# Antibody mutants against a Sutterellaceae transcriptional regulator

The target, a transcriptional regulator from Sutterellaceae (possibly one domain of it): MNETAKSFFRSLTAEEKDAVAAKCGINRRYLNNLIYGDKRHPGVKLAAKIERATSCRITREQLRPDVDWKLLSGIL

The starting antibody Fv, numbered sequentially along each chain (H: heavy, L: light, target residues unprefixed): VH: QVQLQQPGAELVKPGASVRLSCKASGYTFDFYSIYWVRQRPGQGLQSIGGIFAFVDEINFNERFKTKATLTVDKSSSIAYLQLNSLTSEDSAVYYCTRRELRPLTPGKTYWGQGTLVTVSA VL: DIQMTQTTSSLSASLGDRVTISCRASQDVSGELNWYQQKPDGTVKLLIYYASKLYSGVSSRFSGSGSGTDYSLTIKNLEQEDIATYFCQQTFDSPSTFGGGTKLEIK

Folding the sequences together gives this model.
């Protein structure tokens, strides 16, 4: 994820991060690995779930900047 | 521009319940969390739990899971903390804090002035 | 729960001084640490988040540092308005726990 997405999560309380993880159906340890780890990336489906769970405060493009989302979605 | 309005004091008897209010006034943002913290006399701050309206979740500190109930009335912008089976150990100042989850980090953070709850026979 | 320890409960200093307040976590909190100021009237304000980031509108006389389990708040050029109690809070694991506070007094 890019620096904007990391900064958003790092501004949350522990309980706010727990709430995001619960909404996305992942455990908090996995979310921490995505925030603080250098080599971990959410899958495409999870990136979309995080975008919805945060009401687009973090976008799937910010979570996976390496993915061509237009090509993946079939939008041309 | 948000102000959190809390009653100044509540006097209650042991074994009773009390419902504390926290009203947000002024311009408010729809994506927010409300968090409750207490401070016993001469002690530090202690987290109770929160309502995370941006994801429709409620979380408690395990110590307070049976002691407290959290609700929000979104139409009036009032959050409530209900405390049950009060003992003298529950005498404290109870703060509400509100975080508006904007794109900027960490977003706007507001604290109420606190409600002094006194549990006395 | 993660225990937060501020071993200095009270600190006296002179106007213009530089003071440092320490906070230790019972386990690594990965920089997920906030600093708050509580004035004598009970008013609470956020000063520092994520160990070292200055909250909007807070004087640059305040700074935070540390990593792992050891963190500190530094106040430069101490002013009369800095008389307060300062609390750290870890935001790494639920519940977000606070230190016991360090009361700053002017001598």
């Amino acid at each position: 994820m890019n620096e904007t997405a990391k900064s958003f999560f790092r501004s949350l309380t522990a309980e706010e991060k727990d709430a995001v993880a619960a909404k996305c159906g992942i455990n908090r340890r996995y979310l921490n690995n995505l925030i603080y780890g250098d080599k971990r990336h959410p899958g495409v489906k999870l990136a979309a779930k995080i975008e919805r769970a945060t009401s687009c405060r973090i976008t799937r493009e910010q979570l996976r900047p390496d993915v061509d989302w237009k090509l993946l979605s079939g939008i041309l | 521009q948000v102000q959190l309005q809390q009653p100044g004091a509540e006097l209650v008897k042991p074994g009773a319940s009390v419902r504390l209010s926290c009203k947000a006034s002024g311009y408010t943002f729809d994506f927010y969390s409300i968090y409750w913290v207490r401070q016993r006399p001469g002690q530090g701050l202690q987290s109770i739990g929160g309502i995370f309206a941006f994801v429709d979740e409620i979380n408690f500190n395990e110590r307070f899971k049976t002691k407290a109930t959290l609700t929000v009335d979104k139409s009036s912008s009032i959050a409530y903390l209900q405390l049950n089976s009060l003992t003298s150990e529950d005498s404290a100042v109870y703060y509400c804090t509100r975080r508006e989850l904007r794109p900027l980090t960490p977003g706007k953070t507001y604290w109420g002035q606190g409600t002094l709850v006194t549990v006395s026979a | 729960d993660i225990q937060m320890t501020q071993t200095t409960s009270s600190l006296s200093a002179s106007l213009g001084d530089r003071v440092t307040i320490s906070c230790r976590a019972s386990q690594d909190v990965s920089g997920e640490l906030n600093w708050y100021q509580q004035k004598p009237d009970g008013t609470v304000k956020l000063l520092i988040y994520y160990a070292s980031k200055l909250y909007s509108g807070v004087s640059s006389r305040f700074s935070g540092s540390g990593s792992g389990t050891d963190y500190s708040l530094t106040i430069k050029n101490l002013e009369q308005e800095d008389i307060a109690t300062y609390f750290c809070q870890q935001t790494f694991d639920s519940p977000s726990t606070f230190g016991g506070g360090t009361k700053l007094e002017i001598k």

All structures and binding effects here are predicted by computation, not measured.

## The light-chain CDR3 loop

Q: What does L:Asp93 to Ser do?

A: Computed binding goes up sharply, and this mutant becomes the working design. Either side chain only grazes Ala14, but the pose shifts, bringing H:Phe54 against Phe8, Leu12 and Ala19. Removing a negative charge near the target's acidic Glu15 and Asp18 may allow the new fit.

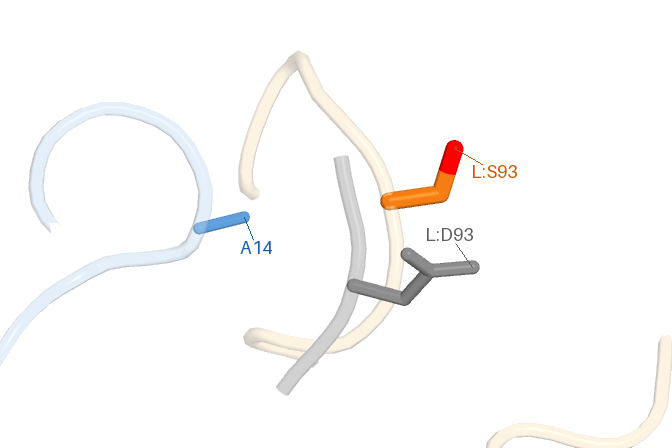
L:Asp93 to Ser beside Ala14, with the old side chain gray, the new one orange and target residues blue. Only one of the repeated predictions is pictured each time, with dashes for its possible hydrogen bonds; the discussion ignores those that don't recur across predictions.

## The heavy-chain CDR3 loop

Q: How does H:Pro103 to Ile fare together with H:Thr105 to Lys?

A: The pair ranks far lower. Isoleucine keeps proline's packing on Arg57 and Ile58 and adds Phe8, while position 105 has no lasting contact either way. However, H:Phe54 leaves Phe8, Leu12 and Ala19, which may outweigh the gain.

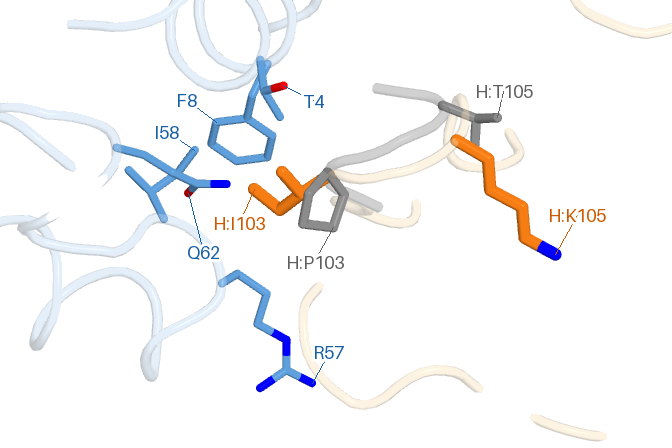
H:Pro103 to Ile and H:Thr105 to Lys, with Phe8, Arg57 and Ile58.

Q: What about H:Pro103 to Glu?

A: It is strongly disfavored by the calculation. Glutamate only brushes Phe8, Arg57 and Gln62, forming no salt bridge to replace proline's packing. The pose moves, and H:Phe54 loses the same contacts. A charge probably suits this largely nonpolar patch poorly.

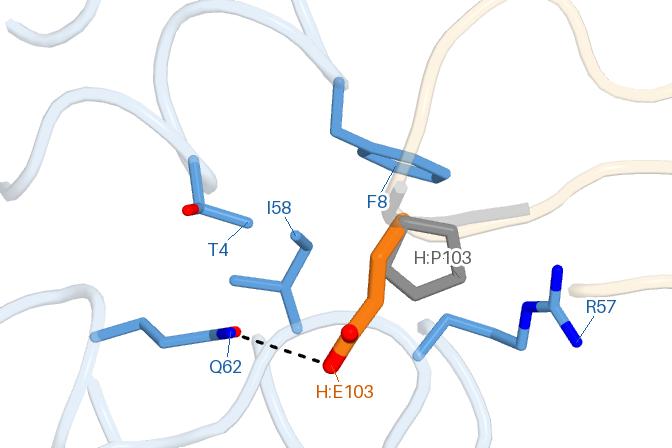
H:Pro103 to Glu, with Phe8, Arg57 and Gln62.

Q: And H:Pro103 to Ile alone?

A: This is predicted to be very harmful, so the earlier drop did not require H:Lys105. Isoleucine again reaches Phe8 while H:Phe54 loses its hold there. In this background, proline may shape the loop so that its neighbors can pack.

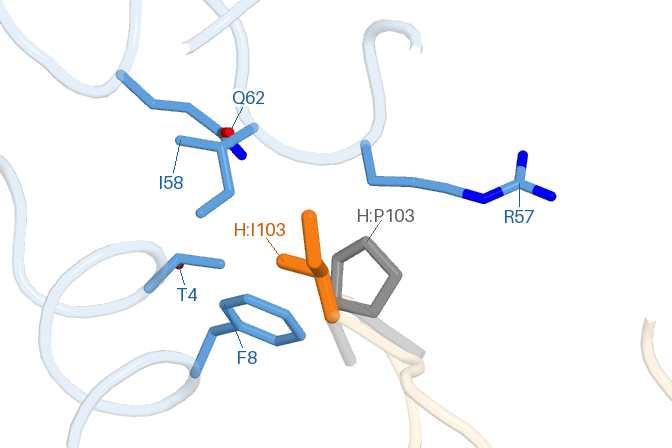
H:Pro103 to Ile, with Phe8, Arg57 and Ile58.

## Loops around the Ala14 helix and Phe8

Q: What follows from L:Phe92 to Ile with L:Ser93 to Arg, both in CDR3?

A: The mutant ranks far lower and has no reliable modelled placement. In the working design, the L:Phe92 backbone hydrogen-bonds to Arg28, and L:Ser93 grazes Ala14. A branched residue might distort that backbone, but the mutations are not separated.

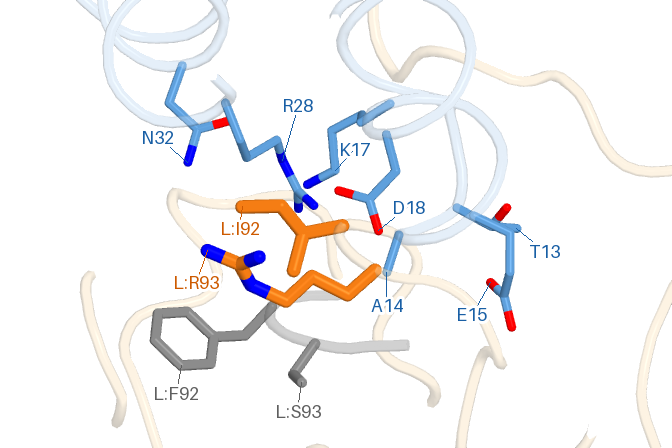
L:Phe92 to Ile and L:Ser93 to Arg, laid onto the earlier pose near Ala14 and Arg28.

Q: How do the CDR3 mutations H:Leu101 to Val, H:Pro103 to Gly and L:Ser96 to Gly fare?

A: Computed binding falls steeply, and the pose becomes uncertain. H:Leu101 had packed on Phe8 and Glu16, H:Pro103 on Arg57 and Ile58, and L:Ser96 had hydrogen-bonded to Ala14 and Glu15. Smaller side chains plausibly leave gaps, and glycines may loosen both loops.

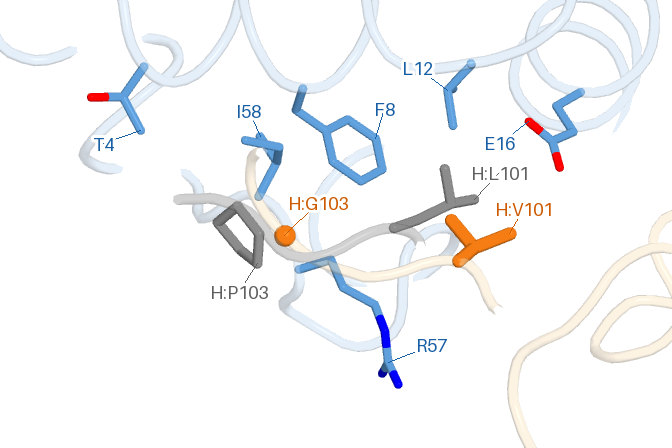
H:Leu101 to Val and H:Pro103 to Gly, with Phe8, Glu16, Arg57 and Ile58.

Q: What happens with H:Ala53 to Met and H:Phe54 to Tyr in CDR2, plus H:Leu101 to Tyr?

A: The calculation strongly disfavors them and settles on no dependable pose. H:Ala53 had skimmed Ala19, while H:Phe54 lay among Phe8, Leu12, Val20 and their neighbors, with H:Leu101 also on Phe8. Extra bulk and hydroxyl groups may not fit this hydrophobic patch.

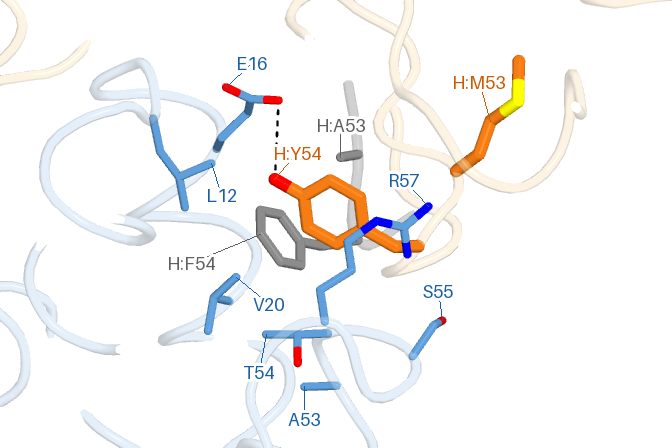
H:Ala53 to Met and H:Phe54 to Tyr, with Leu12, Glu16 and Val20.

Q: What is the effect of H:Pro106 to Ser, L:Ser94 to Pro and L:Ser96 to Pro?

A: Together they are predicted to be very harmful, leaving the complex poorly defined. H:Pro106 had rested on Ser7 and Phe8, and the serines had hydrogen-bonded to Asp18 and Glu15, respectively. Proline has neither a hydroxyl nor a backbone NH to offer these carboxylates, a possible cause.

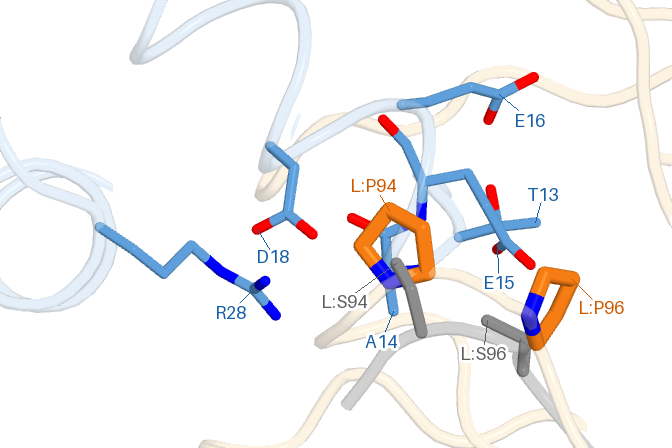
L:Ser94 to Pro and L:Ser96 to Pro, laid onto the earlier pose near Glu15 and Asp18.

Q: How does H:Phe29 to Ser, in CDR1, combine with H:Pro103 to Ile?

A: The mutant ranks higher and becomes the working design. Position 29 gives up a faint contact with Arg57, H:Ile103 packs on Phe8, Arg57 and Ile58, and this time H:Phe54 stays on Phe8 and Leu12. Since the isoleucine alone ranked far lower, H:Ser29 makes the difference in this pairing. It may let CDR1 resettle, as H:Phe31 now reaches Phe8, but that contact also appeared in a disfavored mutant, so the mechanism is unclear.

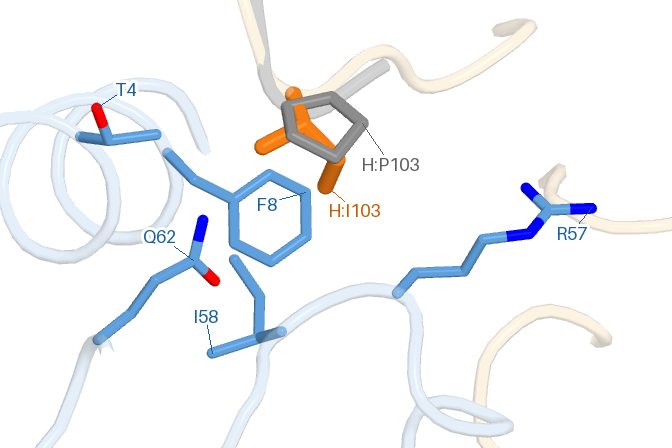
H:Pro103 to Ile, with Phe8, Arg57 and Ile58.

Q: What do H:Leu104 to Glu, H:Gly107 to Asn and L:Ser93 to Arg do?

A: Computed binding goes up, and all three are carried into the working design. H:Glu104 packs on and hydrogen-bonds to Thr4, which leucine only grazed. H:Asn107 bonds to Ser11, where glycine had no steady contact, and L:Arg93 still just brushes Ala14. Polar partners plausibly suit these target hydroxyls, though no single mutation can take the credit.

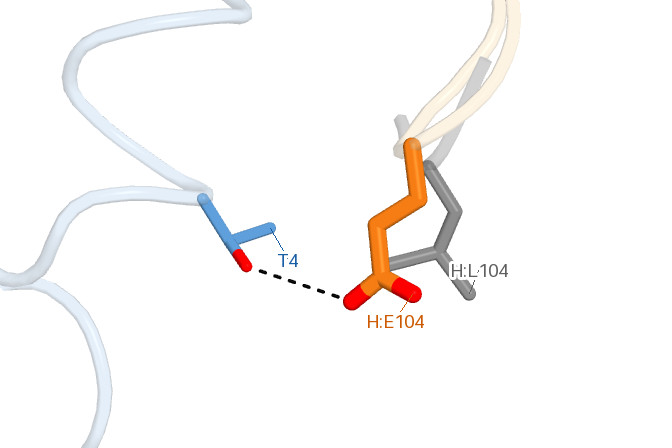
H:Leu104 to Glu beside Thr4.

## The Glu16 region and the interface rim

Q: What comes of H:Arg99 to Gly, L:Arg93 to Gln and L:Pro95 to Thr, all in CDR3 loops?

A: The mutant ranks far lower, with no trustworthy pose. H:Arg99 had formed a salt bridge with Glu16, packed on Thr13 and bonded to the Ser11 backbone. The light-chain residues hardly met the target, so losing this arginine is the likeliest cause, though it is not isolated.

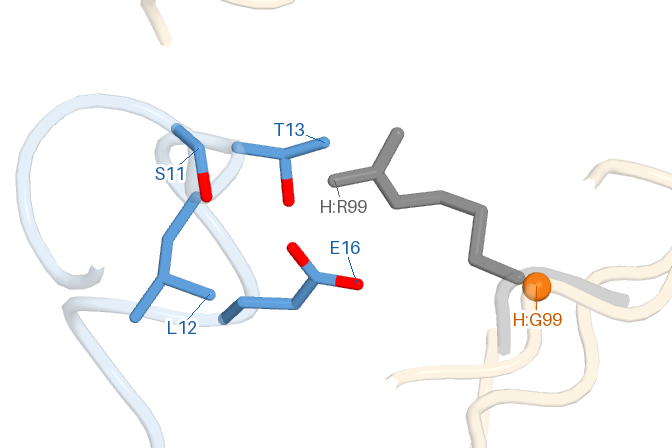
H:Arg99 to Gly, laid onto the earlier pose near Ser11, Thr13 and Glu16.

Q: How does L:Tyr50 to Lys, in CDR2, fare?

A: It is predicted to be harmless but no real gain, and is not kept. Lysine hydrogen-bonds to the backbone of Arg10, a residue tyrosine only skimmed. Meanwhile L:Glu32 loses its salt bridge to Lys17 and its bond to Tyr36, so the changes may cancel.

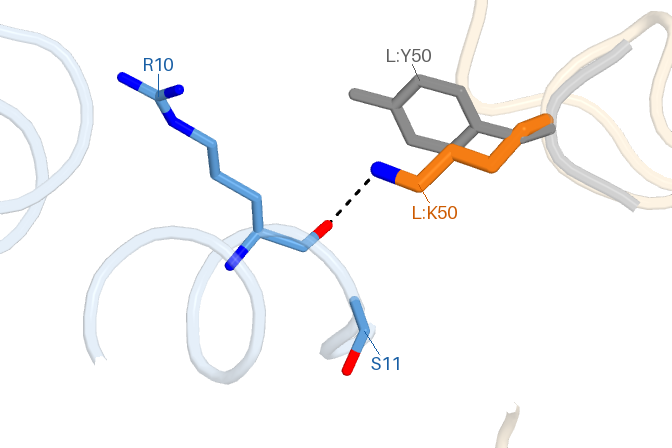
L:Tyr50 to Lys, with Arg10 and Ser11.

Q: What about H:Tyr35 to Pro, at the end of CDR1, with H:Leu101 to Ser and L:Ser94 to Tyr?

A: Computed binding drops heavily, and the placement is unreliable. H:Tyr35 had hydrogen-bonded to Thr13 and Glu16, H:Leu101 had covered Leu12 and Glu16, and L:Ser94 had bonded to Asp18. The mutant probably strips much of the support around Glu16, and proline may also disturb the antibody's strand.

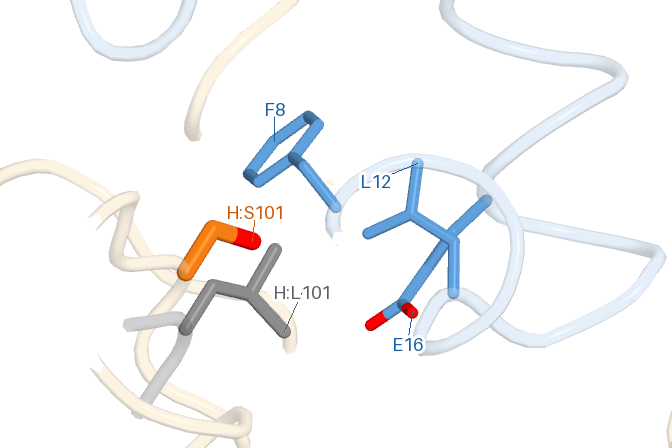
H:Leu101 to Ser, with Phe8, Leu12 and Glu16.

Q: How is H:Arg99 to His with H:Leu101 to Tyr judged?

A: The pair is strongly disfavored, and no convincing pose emerges. Histidine is shorter than arginine and mostly neutral, so it is unlikely to keep the Glu16 salt bridge. Tyrosine may crowd the space leucine filled beside Leu12. Either could be responsible.

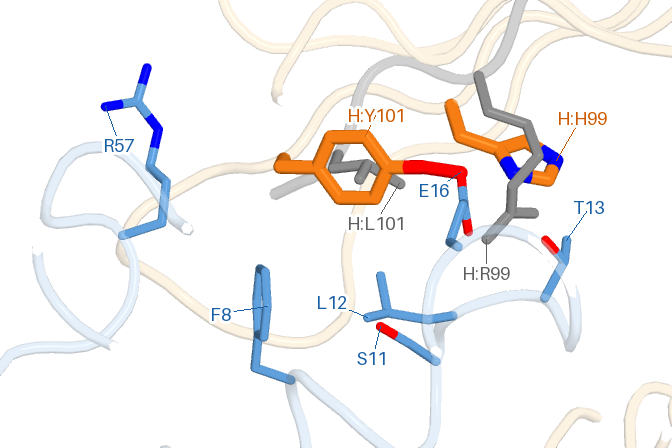
H:Arg99 to His and H:Leu101 to Tyr, with Ser11, Leu12 and Glu16.

Q: What results from H:Arg102 to His, H:Ile103 to Pro and H:Asn107 to Pro?

A: The ranking is essentially unchanged, and the working design stays. Position 102 grazes Phe8 either way, H:Pro103 makes lighter contact than isoleucine, and H:Pro107 packs on Ser11 instead of hydrogen-bonding. H:Glu104 also leaves Thr4, which suggests that these rim bonds are replaceable.

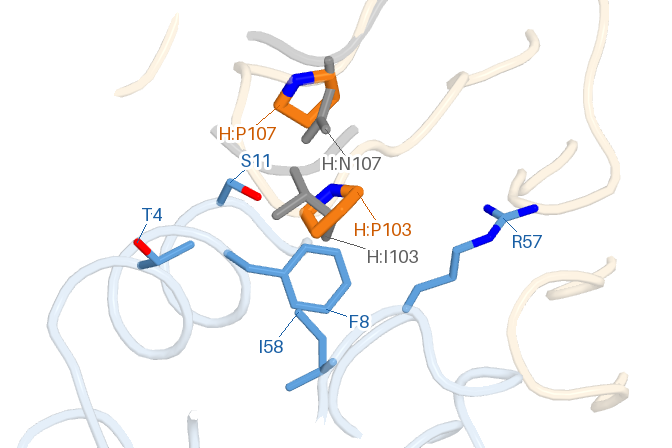
H:Ile103 to Pro and H:Asn107 to Pro, with Phe8, Ser11, Arg57 and Ile58.

Q: What do L:Phe92 to Tyr and L:Ser94 to Tyr do?

A: The mutant ranks lower. Position 92 remains in slight contact with Ala14 and Arg28. L:Tyr94 still packs on Glu15 but lacks serine's bond to Asp18, and H:Tyr35 loses its bond to Glu16. The longer side chain probably puts its hydroxyl in the wrong place, though L:Tyr92 could contribute.

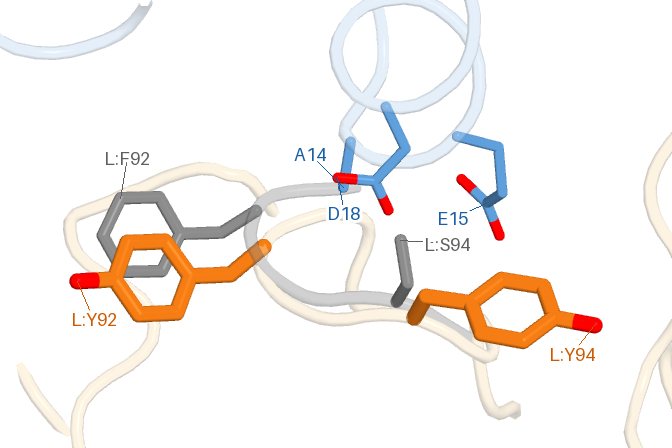
L:Phe92 to Tyr and L:Ser94 to Tyr, with Ala14, Glu15 and Asp18.

Q: How do H:Phe31 to Arg, H:Val55 to Gly and H:Glu104 to Asp, one in each heavy-chain CDR, fare?

A: They are predicted to be very harmful. H:Arg31 bonds to Ser55 but gives up packing on Phe8 and Thr54, and brings a positive charge close to Arg57. H:Gly55 merely grazes Ala19, where valine also covered Val20, Lys23 and Ala53. The shorter H:Asp104 loses Thr4. Lost packing and charge repulsion plausibly add up.

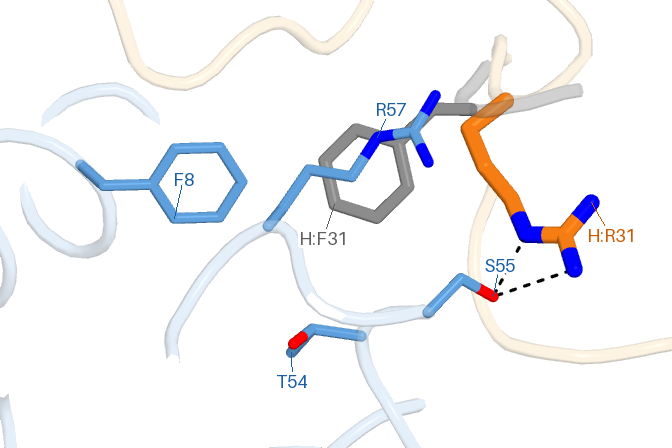
H:Phe31 to Arg, with Phe8, Thr54, Ser55 and Arg57.

Q: What is the effect of L:Ser96 to Met?

A: Computed binding holds about level, and the mutation is not adopted. Methionine keeps the backbone hydrogen bond to Glu15 and trades serine's side-chain bond for packing on Thr13 and Glu15. The hydroxyl seems dispensable when packing replaces it.

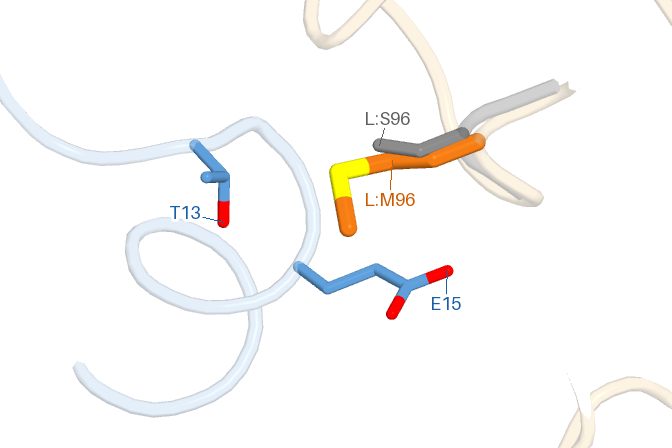
L:Ser96 to Met, with Thr13 and Glu15.

## The whole interface

The best design carries H:Phe29 to Ser, H:Pro103 to Ile, H:Leu104 to Glu, H:Gly107 to Asn and L:Asp93 to Arg (by way of Ser). It ranks far higher than the start, and its interface is predicted with confidence.

Its sequence: VH: QVQLQQPGAELVKPGASVRLSCKASGYTSDFYSIYWVRQRPGQGLQSIGGIFAFVDEINFNERFKTKATLTVDKSSSIAYLQLNSLTSEDSAVYYCTRRELRIETPNKTYWGQGTLVTVSA VL: DIQMTQTTSSLSASLGDRVTISCRASQDVSGELNWYQQKPDGTVKLLIYYASKLYSGVSSRFSGSGSGTDYSLTIKNLEQEDIATYFCQQTFRSPSTFGGGTKLEIK

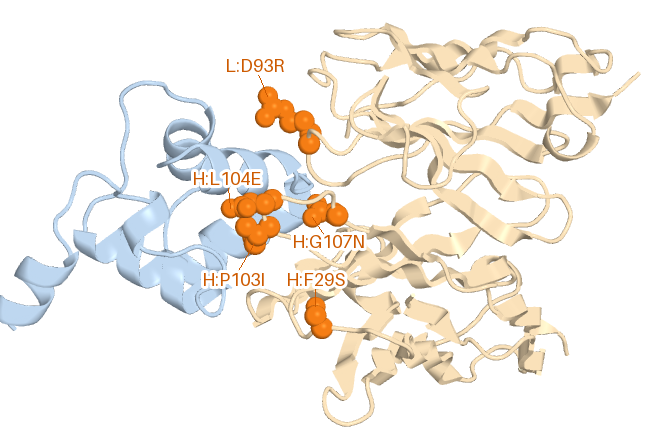
The final complex, with the target pale blue, the binder pale orange and side chains that differ from the start as orange spheres.

The predictions favor hydrogen-bond donors facing the target's acidic helix: H:Arg99, H:Tyr35 and H:Ser33 at Glu16, a small L:Ser94 at Asp18, and a backbone NH at L:96 for Glu15. Beside them, they favor nonpolar cover for Phe8, Leu12, Ala19, Val20 and Ile58, supplied by H:Phe31, H:Phe52, H:Phe54, H:Val55, H:Leu101 and H:Ile103. That isoleucine is favored only in designs that also carry H:Ser29. Polar bonds to Thr4 and Ser11 appear more negotiable.

The calculation disfavors an acid at L:93 or H:103. Less certainly, since these mutations came in groups, it argues against replacing H:Arg99, resizing H:Leu101, placing prolines opposite Glu15 and Asp18, or setting a positive charge beside Arg57.